The surface that this nanobody covers on bacterial serine acetyltransferase, an enzyme of cysteine biosynthesis, consists mostly of loops beside a small helical patch. Exposed isoleucines lie there among charged and polar side chains.

Target sequence: MKLIDTINAYQAKDPSATSKLEVLLYPGLWATGYYRIAHFLYQNKLHFIARLISIWARFVTGIEIHPGAIIGERFVIDHGMGIVIGGTSIIGDDVLMYHNVTLGATKMNNDQRHPTIQSKVTIGAGALILGDIIVEEGATIAAGAIVLANVPQNKTVFGLYK

Starting nanobody: QVQLAESGGGLVQAGGSLRLSCAASGRLHERSSMGWFRQAPGKERDFVAGISGRGGRAYYADSVKGRFTITRDNYKNTLYLQMDSLKPEDTAVYYCKGGVYRSSDGYYSFVWGQGTLVTVSS

Predicted structure:
Amino acid sequence: MKLIDTINAYQAKDPSATSKLEVLLYPGLWATGYYRIAHFLYQNKLHFIARLISIWARFVTGIEIHPGAIIGERFVIDHGMGIVIGGTSIIGDDVLMYHNVTLGATKMNNDQRHPTIQSKVTIGAGALILGDIIVEEGATIAAGAIVLANVPQNKTVFGLYK
Amino acid sequence: QVQLAESGGGLVQAGGSLRLSCAASGRLHERSSMGWFRQAPGKERDFVAGISGRGGRAYYADSVKGRFTITRDNYKNTLYLQMDSLKPEDTAVYYCKGGVYRSSDGYYSFVWGQGTLVTVSS
């Protein structure tokens, strides 16, 4: 069951998660739950209702995930407040994302404008990852990094990376 | 479940060329990044070339820059790697990696192909 797999992922990646019941309180779990509903509606062309659910999810969780984003399995959000995930973002499996992270754009067109985050990437608090760039599998984005270029697999980046 | 199948590998003389293909058994997401990786005997799997989503940029490992060209045909769900000026050190099993969107549950994941062997003789 995907919910149980996600709860297990939270326990594995967050040492403060002492029980599965405690994980049910986590805003990240609720935000991604709302996202799954909104995404389904969005893919069925019900864009207004999908956006309404996304806005409600932001209100109750502090986490903004555009319903057009594409997100894999076992996505773990630690704390979560201030996250913004743009509508053309792609997130692979087993990604860990901290609070105040932005997956954003640098262009105003409707094409792929937001980053692709491959599997097993860790994104530190306050990171800004902008544009049609790829963060490859297993990369680590340090807290506060500004990422404007593709990040090779398993690389750790910090500061301004262009 | 969408699967990736590589083809076009084989034995080639140093300085020669090969074109690898990666065909998907179903629709890959047009906005996903896709790429080629290779694994030489006794070594870890290394990045070779990648291409970002629709209209995306190609990027290459330093060791293949200028010799290899990655392209993507979204209509055929096929990723290509044109390998020119091949060297014996390019000998490896080449793997395709692509993104799969599962319309049944809305989930997304990166998947690997089975690999195709490229041998470059001196």
């Amino acid at each position: 069951m995907k919910l149980i797999d996600t709860i297990n992922a939270y326990q594995a990646k967050d040492p403060s998660a002492t029980s599965k019941l405690e994980v049910l309180l986590y805003p990240g779990l609720w935000a991604t739950g709302y996202y799954r509903i909104a995404h389904f509606l969005y893919q069925n062309k019900l864009h207004f209702i999908a956006r309404l659910i996304s806005i409600w999810a932001r209100f109750v969780t502090g986490i903004e995930i555009h319903p057009g984003a594409i997100i894999g399995e076992r996505f773990v959000i630690d704390h979560g407040m201030g996250i913004v995930i743009g509508g053309t973002s792609i997130i692979g499996d087993d990604v860990l994302m901290y609070h105040n992270v932005t997956l954003g754009a640098t262009k105003m067109n409707n094409d792929q404008r937001h980053p692709t985050i491959q599997s097993k990437v860790t994104i530190g608090a306050g990171a800004l990852i902008l544009g049609d760039i790829i963060v490859e599998e297993g990369a680590t984005i340090a807290a506060g990094a500004i990422v404007l270029a593709n990040v090779p697999q398993n690389k750790t980046v910090f500061g301004l990376y262009k | 479940q969408v699967q990736l199948a590589e083809s076009g590998g084989g034995l080639v003389q140093a300085g020669g060329s090969l074109r690898l293909s990666c065909a998907a058994s179903g629709r890959l997401h047009e906005r996903s990044s896709m790429g080629w990786f290779r694994q030489a005997p006794g070594k870890e799997r290394d990045f070779v070339a990648g291409i970002s989503g629709r209209g995306g940029r190609a990027y290459y490992a330093d060791s293949v820059k200028g010799r290899f060209t990655i392209t993507r045909d979204n209509y055929k769900n096929t990723l290509y790697l044109q390998m020119d000026s091949l060297k014996p050190e390019d000998t490896a099993v080449y793997y395709c990696k692509g993104g799969v969107y599962r319309s049944s549950d809305g989930y997304y994941s990166f998947v690997w192909g089975q690999g195709t062997l490229v041998t470059v003789s001196s």

All structures and outcomes here come from computed predictions of the interface, not from measurements. Residues are numbered sequentially along each chain, without an antibody numbering scheme. Each step mutates the parent, the best design so far, which is replaced only by a variant that improves on it.

The first step, R54→I in CDR2, is expected to reduce affinity sharply. In the parent, R54 forms a salt bridge with target D111. The variant cannot be placed reliably on the target, so its contacts are unknown, but a short, uncharged isoleucine could not preserve that pairing.

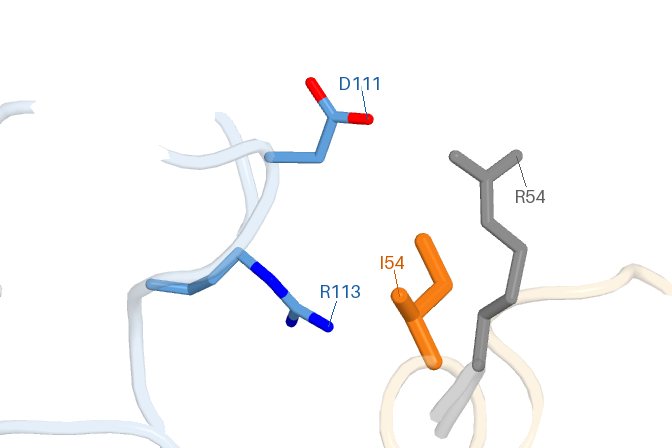
R54→I beside target D111 and R113, with the old side chain gray, the new one orange and target residues blue. The close-ups each come from a single predicted structure, whose polar contacts are dashed; a bond that most other predictions lack is treated as absent in the text.

Predicted binding is much weaker with S52→D, also in CDR2. The serine rests against target I134, whereas the mutant has no dependable pose. Placing a carboxylate against a hydrophobic side chain is a plausible cost.

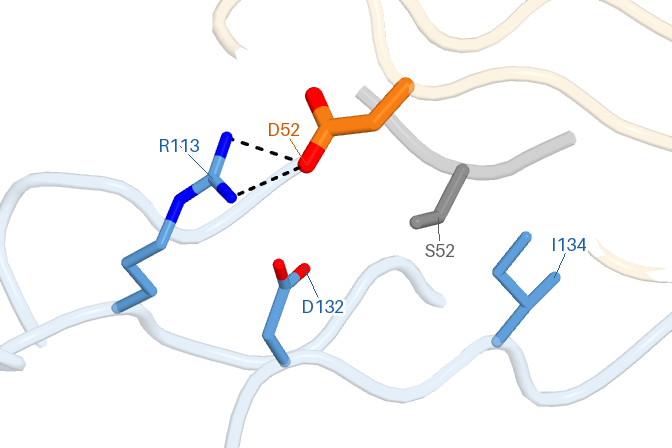
S52→D with target R113, D132 and I134.

In CDR1, R31→M is predicted to be very harmful. The arginine only grazes target T88, I90 and Q112, and the methionine variant's placement is uncertain. Such light contacts do not explain so large a loss.

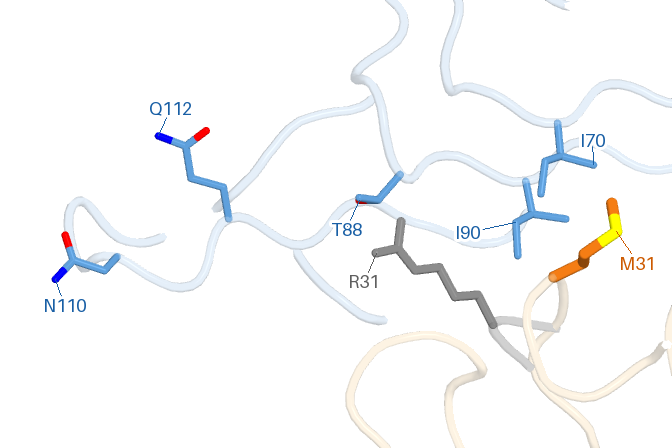
R31→M among target residues including T88, I90 and Q112.

With Y59→K in CDR2, predicted affinity is far lower. The tyrosine lies against target I134. No convincing complex emerges with lysine, whose flexible, charged side chain is probably a poor substitute for a flat ring over this nonpolar spot.

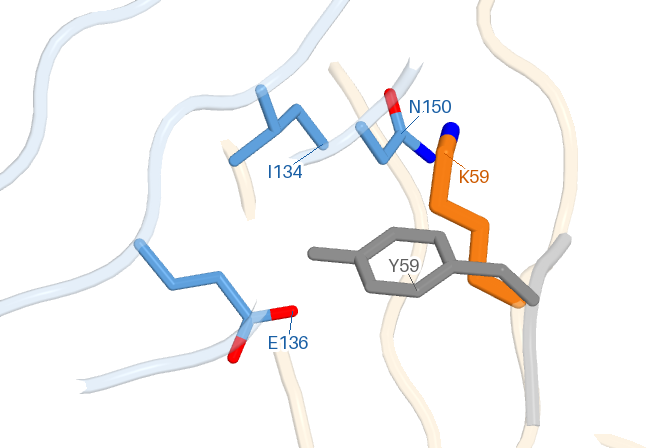
Y59→K, with the variant laid onto the parent's pose, near target I134, E136 and N150.

The CDR3 mutation Y101→G is expected to reduce affinity greatly. Y101 hydrogen-bonds to H39 and Q43 on a target helix while leaning on target I70 in a loop. Glycine removes the side chain that spans these two regions, which may be why the model finds no settled binding mode.

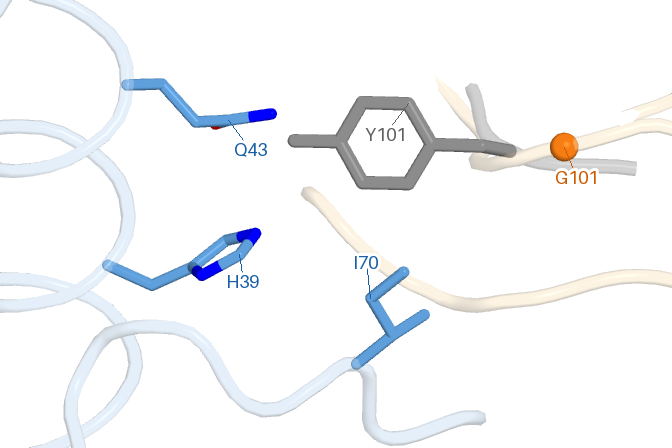
Y101→G with target H39, Q43 and I70.

At the neighboring position, R102→G makes predicted binding much weaker. The arginine forms a salt bridge with target E73, although it also sits near the positive target K2. The variant's pose is unreliable, but the result suggests that the bridge is worth more than relief from that repulsion.

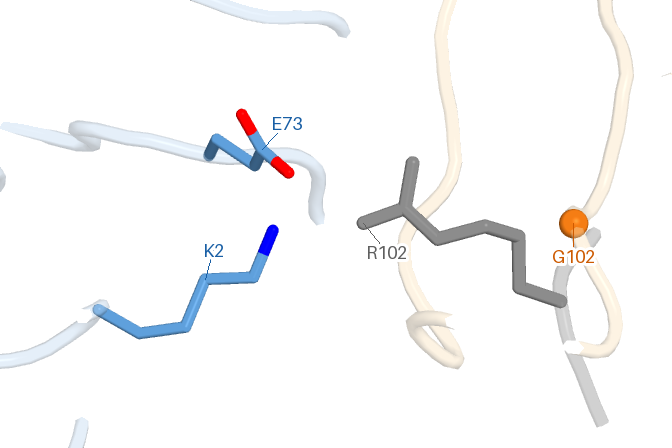
R102→G beside target K2 and E73.

R102→Y gives a far lower predicted affinity as well. Tyrosine offers bulk but cannot form the salt bridge to target E73, and again no trustworthy pose results. Taken together, the two substitutions point to a need for positive charge rather than size alone.

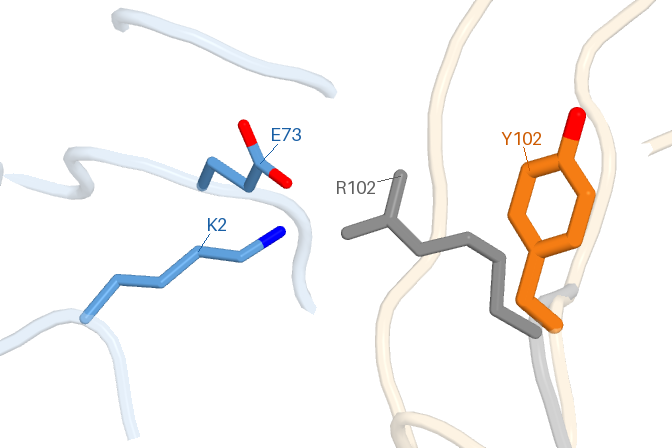
R102→Y beside target K2 and E73.

Back in CDR2, R57→L is predicted to be strongly harmful. R57 makes only marginal contact with target D132, and the leucine variant is not positioned with confidence. Attraction to that acidic residue could contribute, but the contacts leave the size of the effect unexplained.

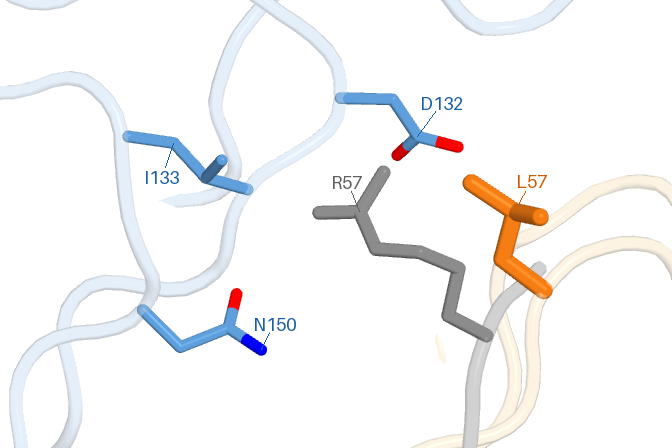
R57→L with target D132, I133 and N150.

F110→E in CDR3 is expected to enhance affinity. The phenylalanine lies against target G92 and Q118. Glutamate gives up G92, keeps Q118 and hydrogen-bonds to both the backbone and the side chain of target S119. These bonds appear to suit the polar loop well enough to offset the nearby negative charge of target E137. Elsewhere, binder Y59 and Y101 gain packing against target N150 and Q43, respectively, and the backbone of binder G106 bonds to target R36. E110 is carried forward.

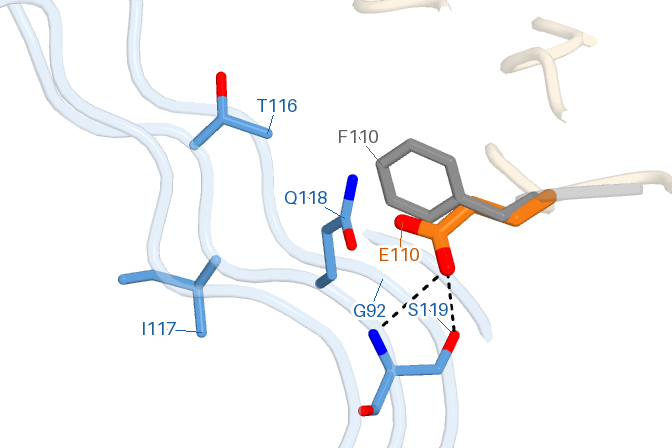
F110→E with target residues including G92, Q118 and S119.

Repeated on this new parent, S52→D again leaves predicted binding much weaker. The serine now only brushes target D132 and I134, and the mutant still lacks a credible pose. Both results may therefore reflect the cost of introducing aspartate near a hydrophobic and acidic patch more than the loss of a serine contact.

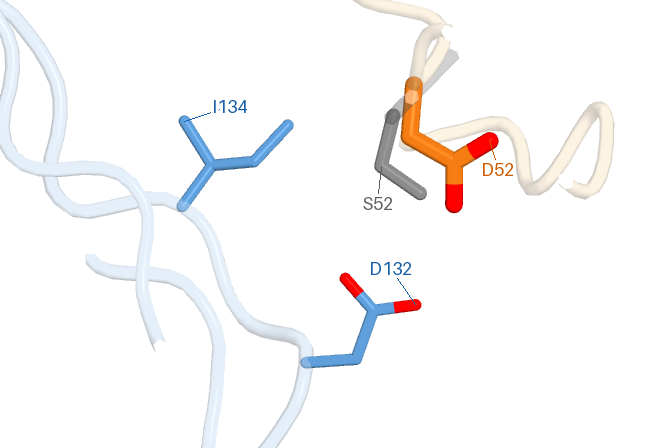
S52→D with target D132 and I134.

With G106→Q in CDR3, predicted affinity is higher. Glycine supplies only a backbone hydrogen bond to target R36. Glutamine retains it and lays its side chain against H39, F40 and Q43 of the target helix, and this added coverage probably accounts for the gain. Binder F47 also acquires a backbone hydrogen bond with target Q153, and binder K97 a salt bridge to target E136. Meanwhile, binder K97 and E110 let go of target Q118, and binder R31 loses a bond to the backbone of target G87. Q106 joins E110 in the parent.

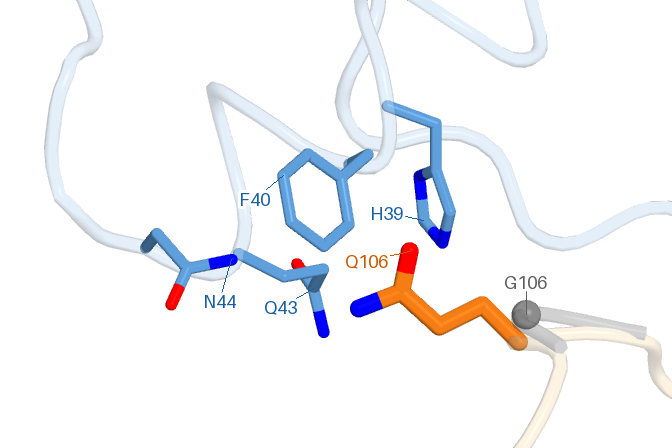
G106→Q with target H39, F40, Q43 and N44.

Y59→W in CDR2 is predicted to be helpful. The tyrosine contacts target I134, E136 and N150, with a hydrogen bond to E136, while tryptophan keeps only I134 and N150. Given the earlier lysine result, a broad aromatic face seems to matter more here than that bond. Binder K97 and E110 also recover their contacts with target Q118, although the K97 bridge to target E136, the F47 bond to target Q153 and the packing of Y101 against target Q43 disappear. W59 is retained.

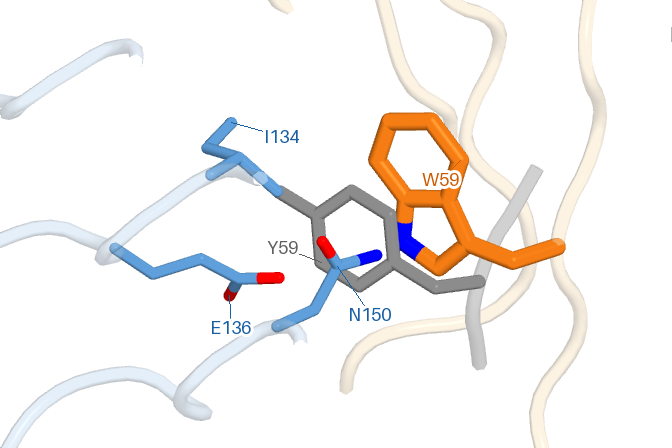
Y59→W with target I134, E136 and N150.

G53→N, in the same loop, is expected to reduce affinity substantially. Neither residue touches the target consistently, and the only contact lost is between binder Q106 and target Q43. This hardly explains the drop, so an indirect effect on the shape of CDR2 is possible.

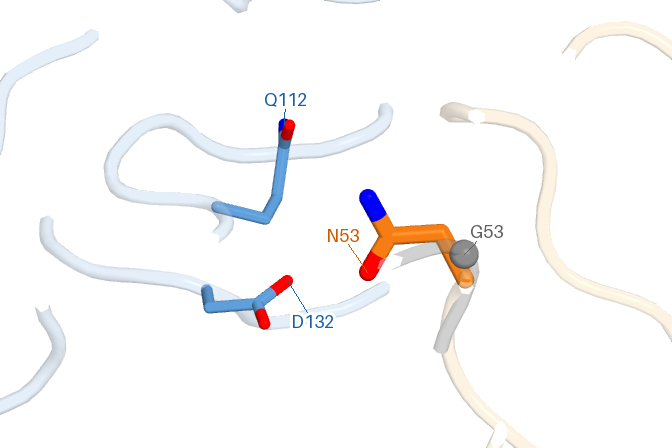
G53→N with target Q112 and D132.

Predicted affinity is also far lower for G53→D. The glycine has no stable contact to lose, yet the variant cannot be placed with any certainty. Because neutral asparagine also fares badly, charge is unlikely to be the whole cause.

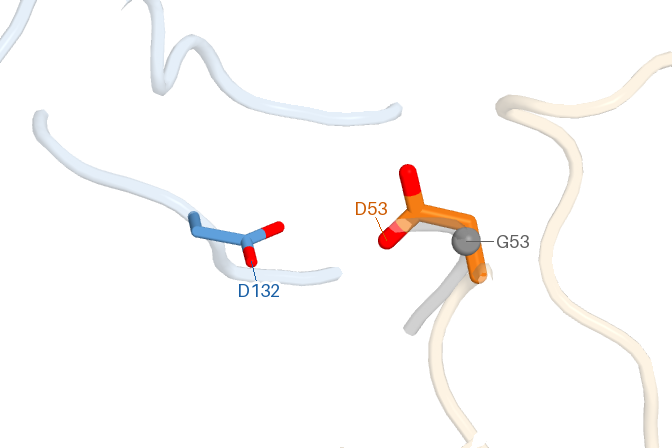
G53→D with target D132.

G53→P is predicted to be very harmful too. Proline, like glycine, makes no lasting target contact. Binder R31 shifts from target T88 to I70 and the G87 backbone, binder F47 regains its bond to target Q153, and binder Q106 loses target H39. All three replacements fit the idea that CDR2 needs the small size or backbone freedom of glycine here.

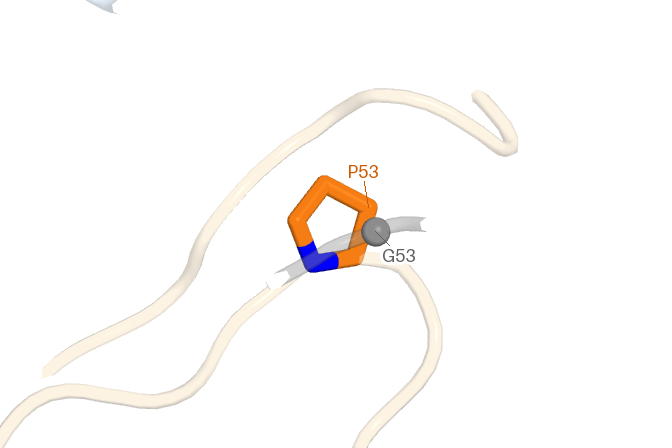
G53→P, with no target residue near enough to draw.

R54→N makes predicted binding much weaker. In this parent, the arginine lies against target R113 despite their like charges and forms a backbone hydrogen bond with it. Asparagine holds no persistent contact, while binder W59 loses target N150 and binder Q106 loses target H39. Together with the isoleucine result, this suggests that arginine's long reach helps anchor CDR2, whether its partner is target D111 or R113.

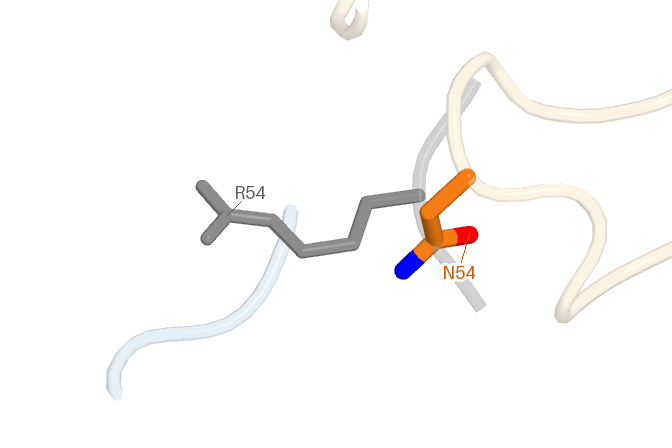
R54→N, with the parent laid onto the variant's pose and no target residue near enough to draw.

The best design overall carries F110→E, G106→Q and Y59→W. Its predicted binding is much stronger than that of the starting nanobody, although confidence in the modelled interface is only moderate.

Final nanobody: QVQLAESGGGLVQAGGSLRLSCAASGRLHERSSMGWFRQAPGKERDFVAGISGRGGRAWYADSVKGRFTITRDNYKNTLYLQMDSLKPEDTAVYYCKGGVYRSSDQYYSEVWGQGTLVTVSS

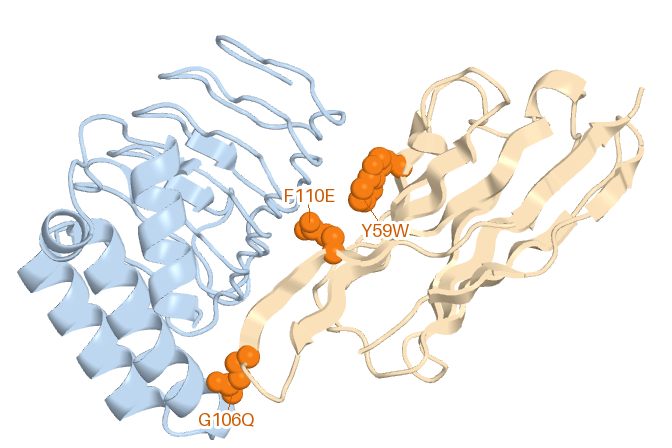
The whole final complex, with the target pale blue, the binder pale orange and the side chains that differ from the start as orange spheres.

On this target, the predictions favor a binder whose CDR3 combines aromatic packing with well-placed polar groups. They call for Y101 to span the target helix and I70, Q106 to cover more of that helix, a positive R102 to pair with target E73, and E110 to accept hydrogen bonds from target S119. Binder K97 and D105 add salt bridges to target E137 and K2, respectively, while Y107 and Y108 pack around target R36 and I70, though no mutation tests these four positions.

In the other binder loops, the predictions favor a large aromatic residue at 59 over target I134 and N150, and a long arginine at 54. They disfavor aspartate at 52, lysine at 59, and the tested replacements of G53, R31 and R57. Those last three positions show that a residue with little or no modelled contact is not necessarily free to change.